The target was a protein with a MarR-type helix-turn-helix domain. The site lay along one of its helices, flanked by loops, strands and part of another helix.

Target sequence: MTIPRFDELIHPSTRLTLVSTLAAVEWAEFAALRDRLEMSDSALSKQLSTLEEAGYVLSERRSNGRRRTVRVRLTDDGRAAFDGHVAALQAILEAARAPISVDD

The starting binder, an antibody Fv: VH: QVQLQQPGAELVKPGTSMKLSCKASGYTFTRFLMHWVKQRPGQGLEWIGMINPNRGSPKYNENFKSKATLTVDKSSSTAYMQFSSLTSEDSAVYYCVRQDLGGDDDENYGYYWGQGTTLTVSS VL: DIVLTQSPASLAVSLGQRATISCRASESLDLFDINKLHWYQQKPGQPPKLLIFRASNLASGIPVRFSGSGSRTDFTLTINPVEADDVATYYCHQTFENPRTFGSGTKLEIK

Here is the predicted structure of the unmutated complex.
């Protein structure tokens, strides 16, 4: 059971899209995220750095001969925060659909 | 205007426990991470840990895990660091620090420091 | 834990001259092409104040005579020209991994 908890760090559309994408996989390569999200290298780097410093994302450096690659995943904290945020959004939508008290 | 209010000084006896406060104002308390930092006289700065005020979830420097407990009270916008069993080695200035993670353009990236509490543990 | 080694421990510079402070990390601080090293100034009786973030970005309200450079393990804070108000202790700080750590500090004096 997920307790609704609105998360201001995840709520901006770019970070929400990024975190939602990470929630659908175990690990994601930087290049794959960049291409899927249609972001520049610098924009994605800044978003991932923000999430990493918040403790929501974990990265792993990989070496492939002369190249370095990075893959990323949500941490347990990041997944819990995402699930709580989604539950908070769902609760907002459900509250909007609740009947207004009307007689007659 | 962002403010982090900390008591200026606290004097306590060894072996006691106590809780240092950091009252935040001028911003949405739950939107930013809160850190705690120790500075002993004539020595460097040590990161104690951080807490996400929205979730109340702390992370600790292993060196402080048995010494300090980080909590928040969302209703009063106050962060706390509680000490177990104080010793003279705990005498230091303790800062609370709000972390601004920045936006798309890094304009707001940074850290906002409280004025610090000077803790003296003396018999 | 990542160790940050600052040099020199103290530095005396004439007004109007250049001061250069070095910080070396025990491992690379580069993540996503962002170097997670920051510089702080601390005057006696005051909390540290952020000067430079992510190696080279000037913090809001900080004069342009402060600059940062470097990458991976080797970083430099430059103050040019040095003014009387710059008498302080300077620290590098990394946020690449927990526990976050600080350098041992460099005390700047005017000679």
């Amino acid at each position: 059971m997920t307790i609704p908890r609105f998360d201001e760090l995840i709520h901006p559309s770019t970070r929400l899209t990024l975190v939602s994408t990470l929630a659908a996989v175990e690990w994601a390569e930087f290049a794959a995220l960049r291409d899927r999200l249609e972001m520049s290298d610098s924009a994605l780097s800044k978003q991932l750095s923000t999430l990493e410093e918040a403790g929501y994302v974990l990265s792993e450096r990989r070496s492939n001969g002369r190249r370095r690659t990075v893959r990323v995943r949500l941490t347990d904290d990041g997944r819990a925060a995402f699930d709580g945020h989604v539950a908070a959004l769902q609760a907002i939508l459900e509250a909007a659909r609740a009947p207004i008290s009307v007689d007659d | 205007q962002v403010q982090l209010q900390q008591p200026g000084a606290e004097l306590v006896k060894p072996g006691t426990s106590m809780k240092l406060s950091c009252k935040a104002s001028g911003y949405t308390f739950t939107r930013f991470l809160m850190h705690w930092v120790k500075q002993r006289p004539g020595q460097g700065l040590e990161w104690i840990g951080m807490i996400n005020p929205n979730r109340g979830s702390p992370k600790y420097n292993e060196n402080f895990k048995s010494k300090a407990t980080l909590t928040v009270d969302k209703s009063s916008s106050t962060a706390y660091m509680q000490f177990s069993s104080l010793t003279s080695e705990d005498s230091a200035v303790y800062y609370c620090v709000r972390q601004d993670l920045g936006g798309d353009d890094d304009e707001n990236y940074g850290y906002y420091w409280g004025q610090g509490t000077t803790l003296t543990v003396s018999s | 834990d990542i160790v940050l080694t600052q040099s020199p421990a103290s530095l005396a510079v004439s007004l109007g001259q250049r001061a250069t402070i070095s910080c070396r990390a025990s491992e690379s601080l580069d993540l996503f092409d962002i170097n997670k090293l920051h510089w702080y100034q601390q005057k006696p009786g005051q909390p540290p104040k952020l000067l430079i973030f992510r190696a080279s970005n000037l913090a809001s309200g900080i004069p342009v005579r402060f600059s940062g450079s470097g990458s991976r393990t080797d970083f430099t804070l430059t103050i040019n020209p040095v003014e009387a108000d710059d008498v302080a202790t300077y620290y590098c700080h990394q946020t690449f991994e927990n526990p976050r750590t600080f350098g041992s500090g460099t005390k700047l004096e005017i000679k």

The site's central helix ran from Ser45 to Ala54. Around it lay the loop from Arg5 to Leu9, strand residues such as Arg61 and Val70, and a helix carrying Asp77. Binder residues are marked HC or LC, for heavy or light chain, and unmarked residues are the target's. Numbering is sequential along each chain. All structures and outcomes here were computed predictions, untested by experiment. Each round mutated the best design so far, the reference, and was compared with it.

Round one made HC Y109N in CDR-H3, where the tyrosine had rested against Glu53 and hydrogen-bonded to it. The mutation was predicted to weaken binding. Asparagine made no lasting target contact, probably because it was too short to reach.

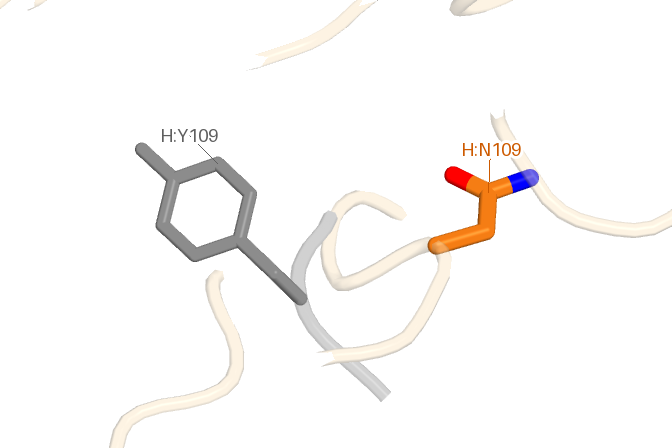
HC Y109N, with the old binder overlaid on the new pose, the old side chain gray and the new orange; target residues, blue in close-ups, are too distant to appear. In every panel, a dashed line is a polar contact in that particular model; a bond that most other predictions lack is treated as absent in the text.

Round two tried HC L101S in the same loop, replacing a leucine that lay against Leu9, Thr50 and Glu53. This design ranked far lower. Serine still touched Thr50 and formed a hydrogen bond to Glu53, but that apparently could not replace the lost nonpolar surface.

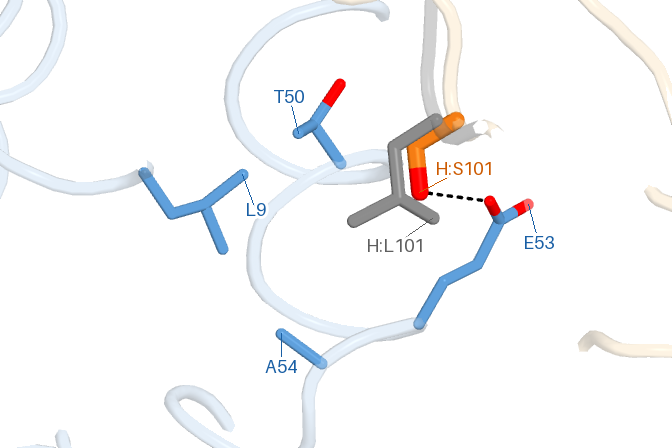
HC L101S with Leu9, Thr50, Glu53 and Ala54.

In round three, HC Y111F removed the hydroxyl from a CDR-H3 tyrosine that only grazed Glu53. The change was expected to help, and it became the reference. Phenylalanine had no consistent target contact, so the contacts did not explain the gain.

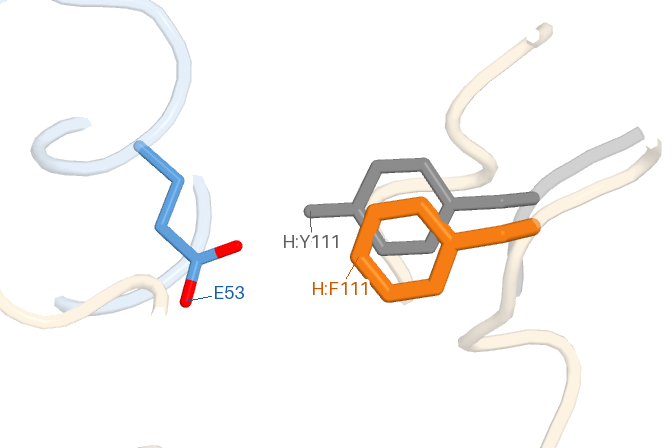
HC Y111F with Glu53.

Round four made LC A59Q, at a CDR-L2 position clear of the target. The ranking hardly moved, and the reference stayed. Glutamine did not engage the target either.

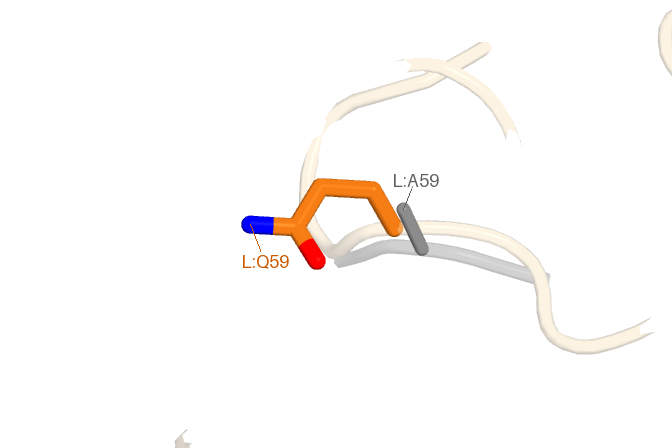
LC A59Q, with no target residue near enough to draw.

Round five combined HC R31L, HC G110D and LC N98F. Of the old residues, only the CDR-H1 arginine touched the target, at Glu8. Together they were predicted to stabilize the complex, and all were carried forward. The leucine kept the Glu8 contact, the phenylalanine in CDR-L3 settled against Gly55, and the aspartate made no steady contact. Meanwhile Asp77 exchanged its salt bridge with HC Lys59 for one with HC Arg55 and gained a hydrogen bond from HC Ser57. The added packing and this rearrangement may both have contributed, but no single mutation could be credited.

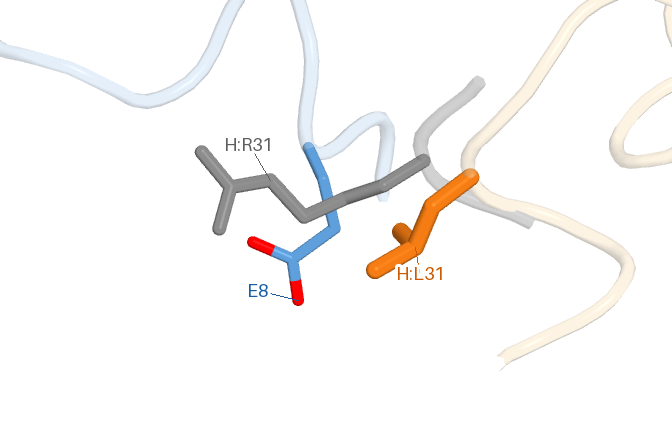
HC R31L with Glu8.

Round six brought HC F111Y, LC F32L and LC F98Q. HC Phe111 had been off the target and LC Phe98 against Gly55, while LC Phe32, in CDR-L1, nestled among Phe30, Ser45, Leu48, Val70 and Val72. Predicted binding weakened greatly. The leucine no longer reached Leu48 or Val72, the glutamine left Gly55, and the restored tyrosine stayed off the target. Underfilling a hydrophobic pocket was a plausible cause, though the set also undid the favorable mutation from round three.

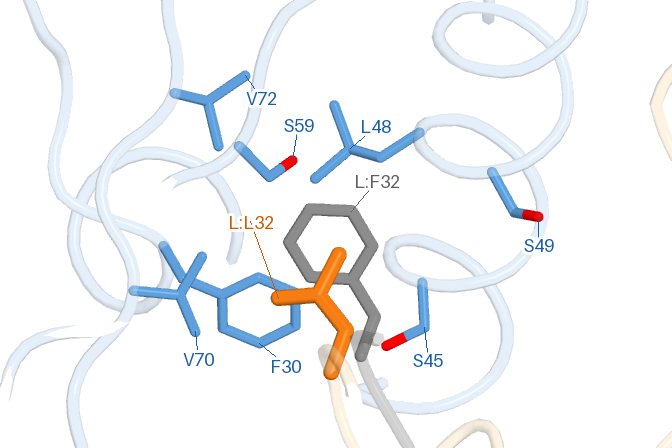
LC F32L with Phe30, Ser45, Leu48, Val70 and Val72.

Round seven joined LC F32W, in that pocket, to HC M50H and HC N54Q in CDR-H2. The methionine had skimmed Glu53, Ala54 and Gly55, and the asparagine had touched Arg5 and hydrogen-bonded to the Phe6 backbone. The combination was expected to reduce affinity. Tryptophan kept the pocket contacts and added Ser59, histidine remained peripheral, and glutamine shifted its hydrogen bond to the Glu8 backbone. HC Ser57 also lost Asp77. A displaced CDR-H2 may have been responsible, but the effects could not be separated.

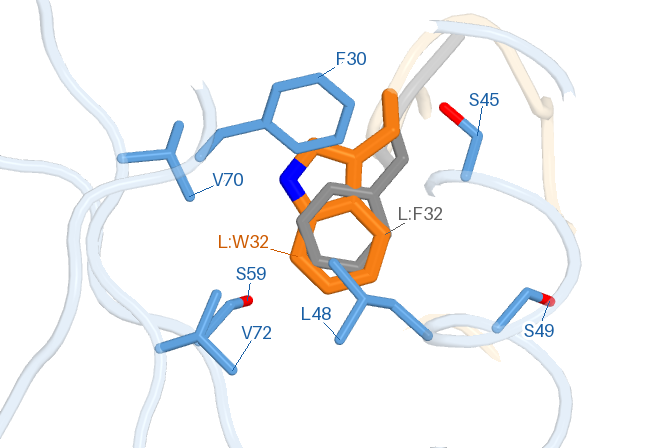
LC F32W with Phe30, Leu48, Ser59, Val70 and Val72.

Round eight paired HC L101G with HC G103L. The leucine had covered Leu9, Thr50, Glu53 and Ala54, while the glycine had brushed Arg15, Lys46 and Thr50. The pair ranked much lower. The new glycine lost hold of the target, and the new leucine lay against Glu8 and Leu9. Moving the bulk along the loop apparently did not compensate for uncovering the helix.

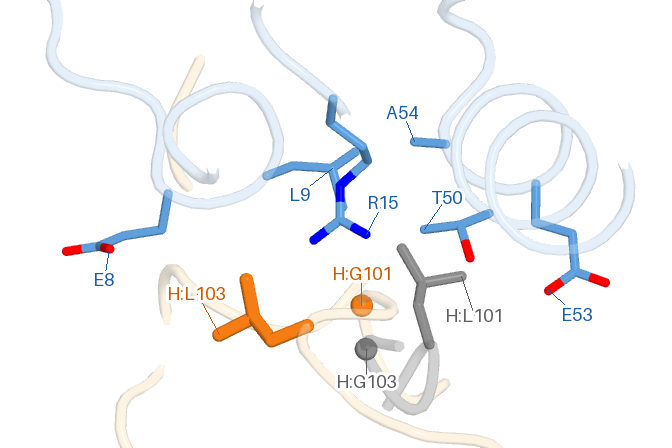
HC L101G and HC G103L with Glu8, Leu9, Thr50, Glu53 and Ala54.

Round nine tested HC Y109D and LC D30R. The tyrosine had held Glu53, and the CDR-L1 aspartate had hydrogen-bonded through its backbone to Arg61. They were predicted to destabilize the complex severely. Both interactions disappeared. Each mutation introduced a charge matching its former partner's, so repulsion may have compounded the loss of the ring.

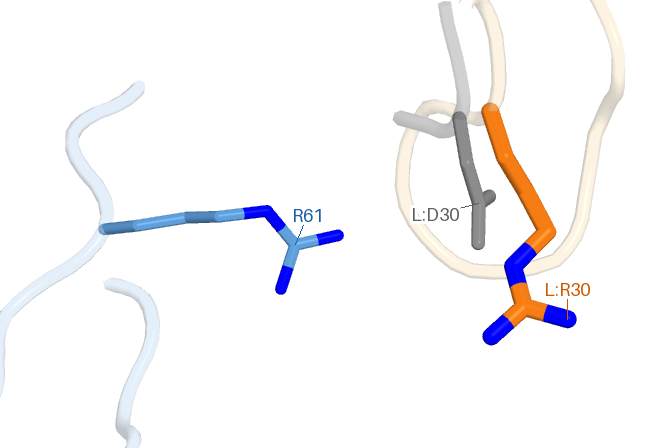
LC D30R with Arg61.

In round ten came HC L31H, HC N54F and HC S57A, at residues that had contacted Glu8, Arg5 and Phe6, and Asp77, respectively. The set was expected to hurt. Histidine kept Glu8, and phenylalanine spread over Arg5, Phe6 and Asp7, but the hydrogen bonds to Phe6 and Asp77 were gone. Both had also vanished in round seven, suggesting that they helped position CDR-H2.

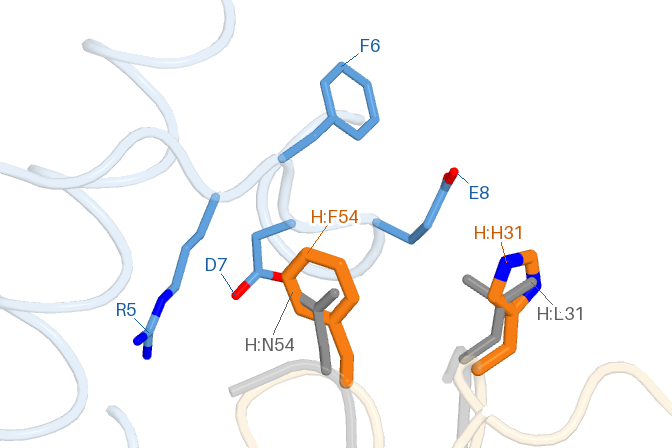
HC N54F and HC L31H with Arg5, Phe6, Asp7 and Glu8.

Round eleven made HC L101G alone, removing the side chain that lay across Thr50, Glu53 and their neighbors. Predicted affinity fell sharply. Glycine scarcely reached Glu53, and LC Thr95 and LC Arg100 lost their hydrogen bonds to that residue. The leucine therefore seemed to support the surrounding polar contacts, and its removal could have accounted for round eight.

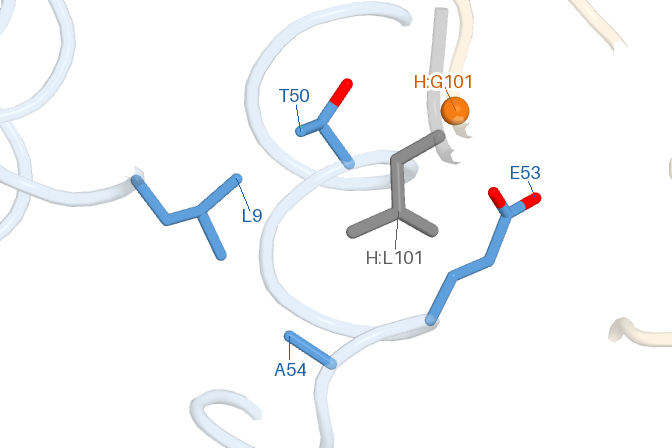
HC L101G with Leu9, Thr50, Glu53 and Ala54.

Round twelve made LC T95L and LC F98W in CDR-L3. The threonine had hydrogen-bonded to Glu53, and the phenylalanine had rested on Gly55. The pair was predicted to strengthen binding and became the reference. Leucine now pressed against Glu53, while tryptophan only skirted Glu52, Glu53 and Gly55. LC Arg54 gained a salt bridge to Glu53, and LC Phe32 picked up Ser49. Enclosing the glutamate more snugly while pairing its charge may have helped, though neither mutation was tested alone.

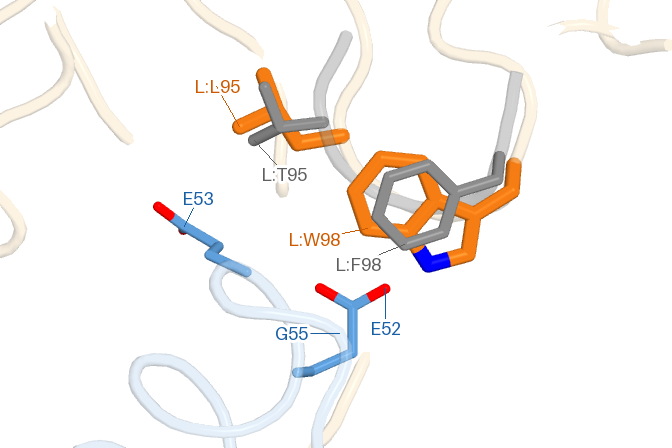
LC F98W and LC T95L with Glu52, Glu53 and Gly55.

Round thirteen tried HC L101V, at the leucine touching Leu9, Thr50 and Glu53. It ranked about level and was not kept. Valine gave up Leu9 but still covered Thr50 and Glu53. Set beside serine and glycine, it suggested that nonpolar contact with the helix was what mattered.

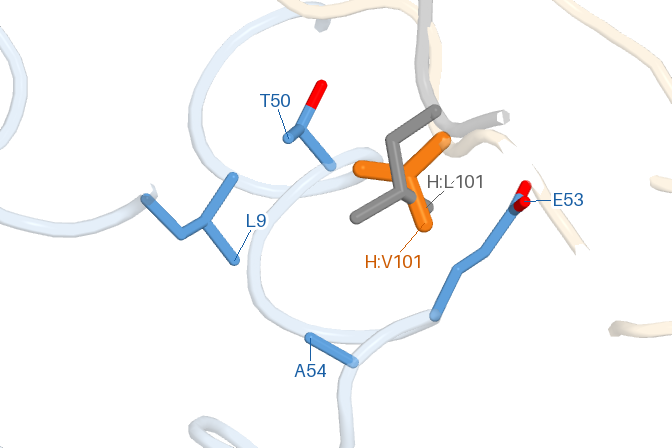
HC L101V with Leu9, Thr50, Glu53 and Ala54.

In round fourteen, HC S57T replaced the serine bonded to Asp77. Predicted binding was essentially unchanged, so the reference stood. Threonine made the same hydrogen bond, and its extra methyl group seemed to matter little.

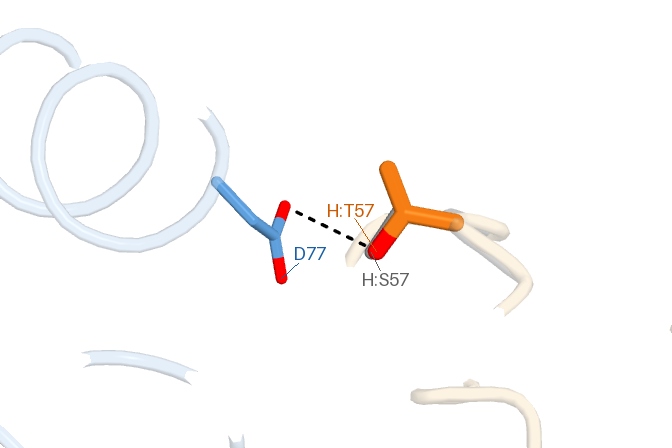
HC S57T with Asp77.

Round fifteen made LC D30L, at the aspartate whose backbone bonded to Arg61. This was expected neither to help nor to hurt, and was left behind. Leucine lost the bond and only brushed Arg61. That bond thus looked dispensable, pointing to HC Y109D or the added positive charge as the trouble in round nine.

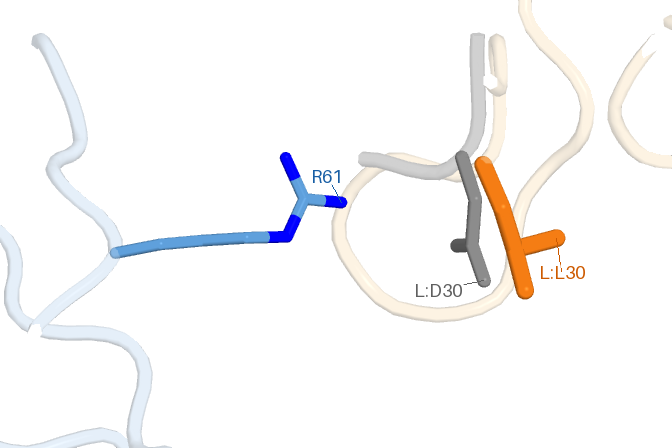
LC D30L with Arg61.

Round sixteen combined LC I34S and LC F96Y, whose original residues lay against Ser45 and Arg61, respectively. The design ranked alongside the reference without replacing it. Serine largely withdrew from Ser45, while tyrosine hydrogen-bonded to Arg61. The effects may have cancelled, or both may have been small.

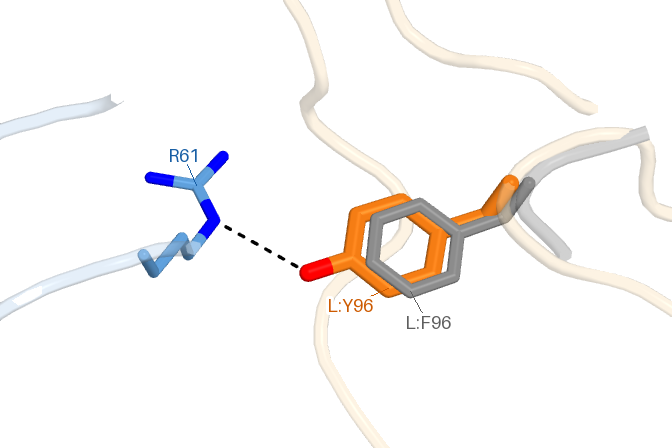
LC F96Y with Arg61.

Round seventeen tested LC R54M in CDR-L2, removing the arginine paired with Glu53. Expected affinity stayed much the same, and so did the reference. Methionine made only glancing contact with Ser49 and Glu53. The salt bridge was perhaps redundant, since LC Lys36 also paired with Glu53.

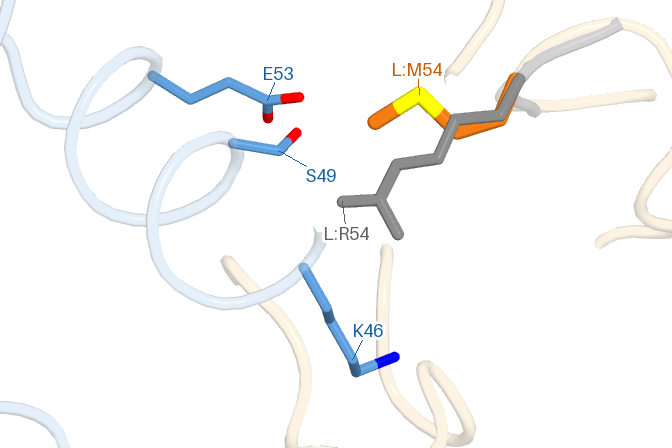
LC R54M with Lys46, Ser49 and Glu53.

The best design overall came from round twelve and ranked far higher than the start, with a confidently predicted interface. It carried HC R31L, G110D and Y111F, along with LC T95L and N98W.

Its sequence: VH: QVQLQQPGAELVKPGTSMKLSCKASGYTFTLFLMHWVKQRPGQGLEWIGMINPNRGSPKYNENFKSKATLTVDKSSSTAYMQFSSLTSEDSAVYYCVRQDLGGDDDENYDFYWGQGTTLTVSS VL: DIVLTQSPASLAVSLGQRATISCRASESLDLFDINKLHWYQQKPGQPPKLLIFRASNLASGIPVRFSGSGSRTDFTLTINPVEADDVATYYCHQLFEWPRTFGSGTKLEIK

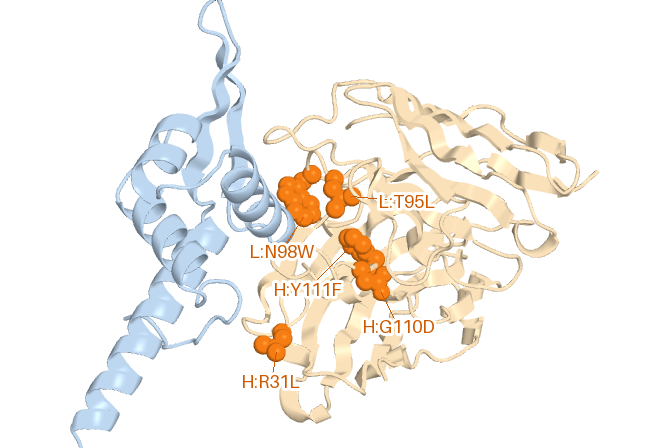
The final complex, with the target pale blue, the binder pale orange and side chains that differ from the start as orange spheres.

The predictions favored a binder that enclosed the helix around Thr50 and Glu53. The clearest preferences were leucine or valine at HC 101 and tyrosine at HC 109, offering Glu53 both a ring and a hydroxyl. HC Gln99 and LC Lys36 supplied further polar partners, and the best design added nonpolar cover from LC Leu95. Phenylalanine was favored at HC 111, for reasons the contacts left open.

With less certainty, because the evidence came mostly from combined mutations, the predictions favored phenylalanine at LC 32 in the pocket by Leu48, Val70 and Val72, and an aromatic residue at LC 98. They also leaned toward asparagine at HC 54 for the Phe6 backbone and a small hydroxyl side chain at HC 57 for Asp77. LC 30, 54 and 59 tolerated uncharged replacements. What the predictions disfavored was glycine or serine at HC 101, a short polar residue at HC 109 and, probably, placing like charges beside Glu53 or Arg61.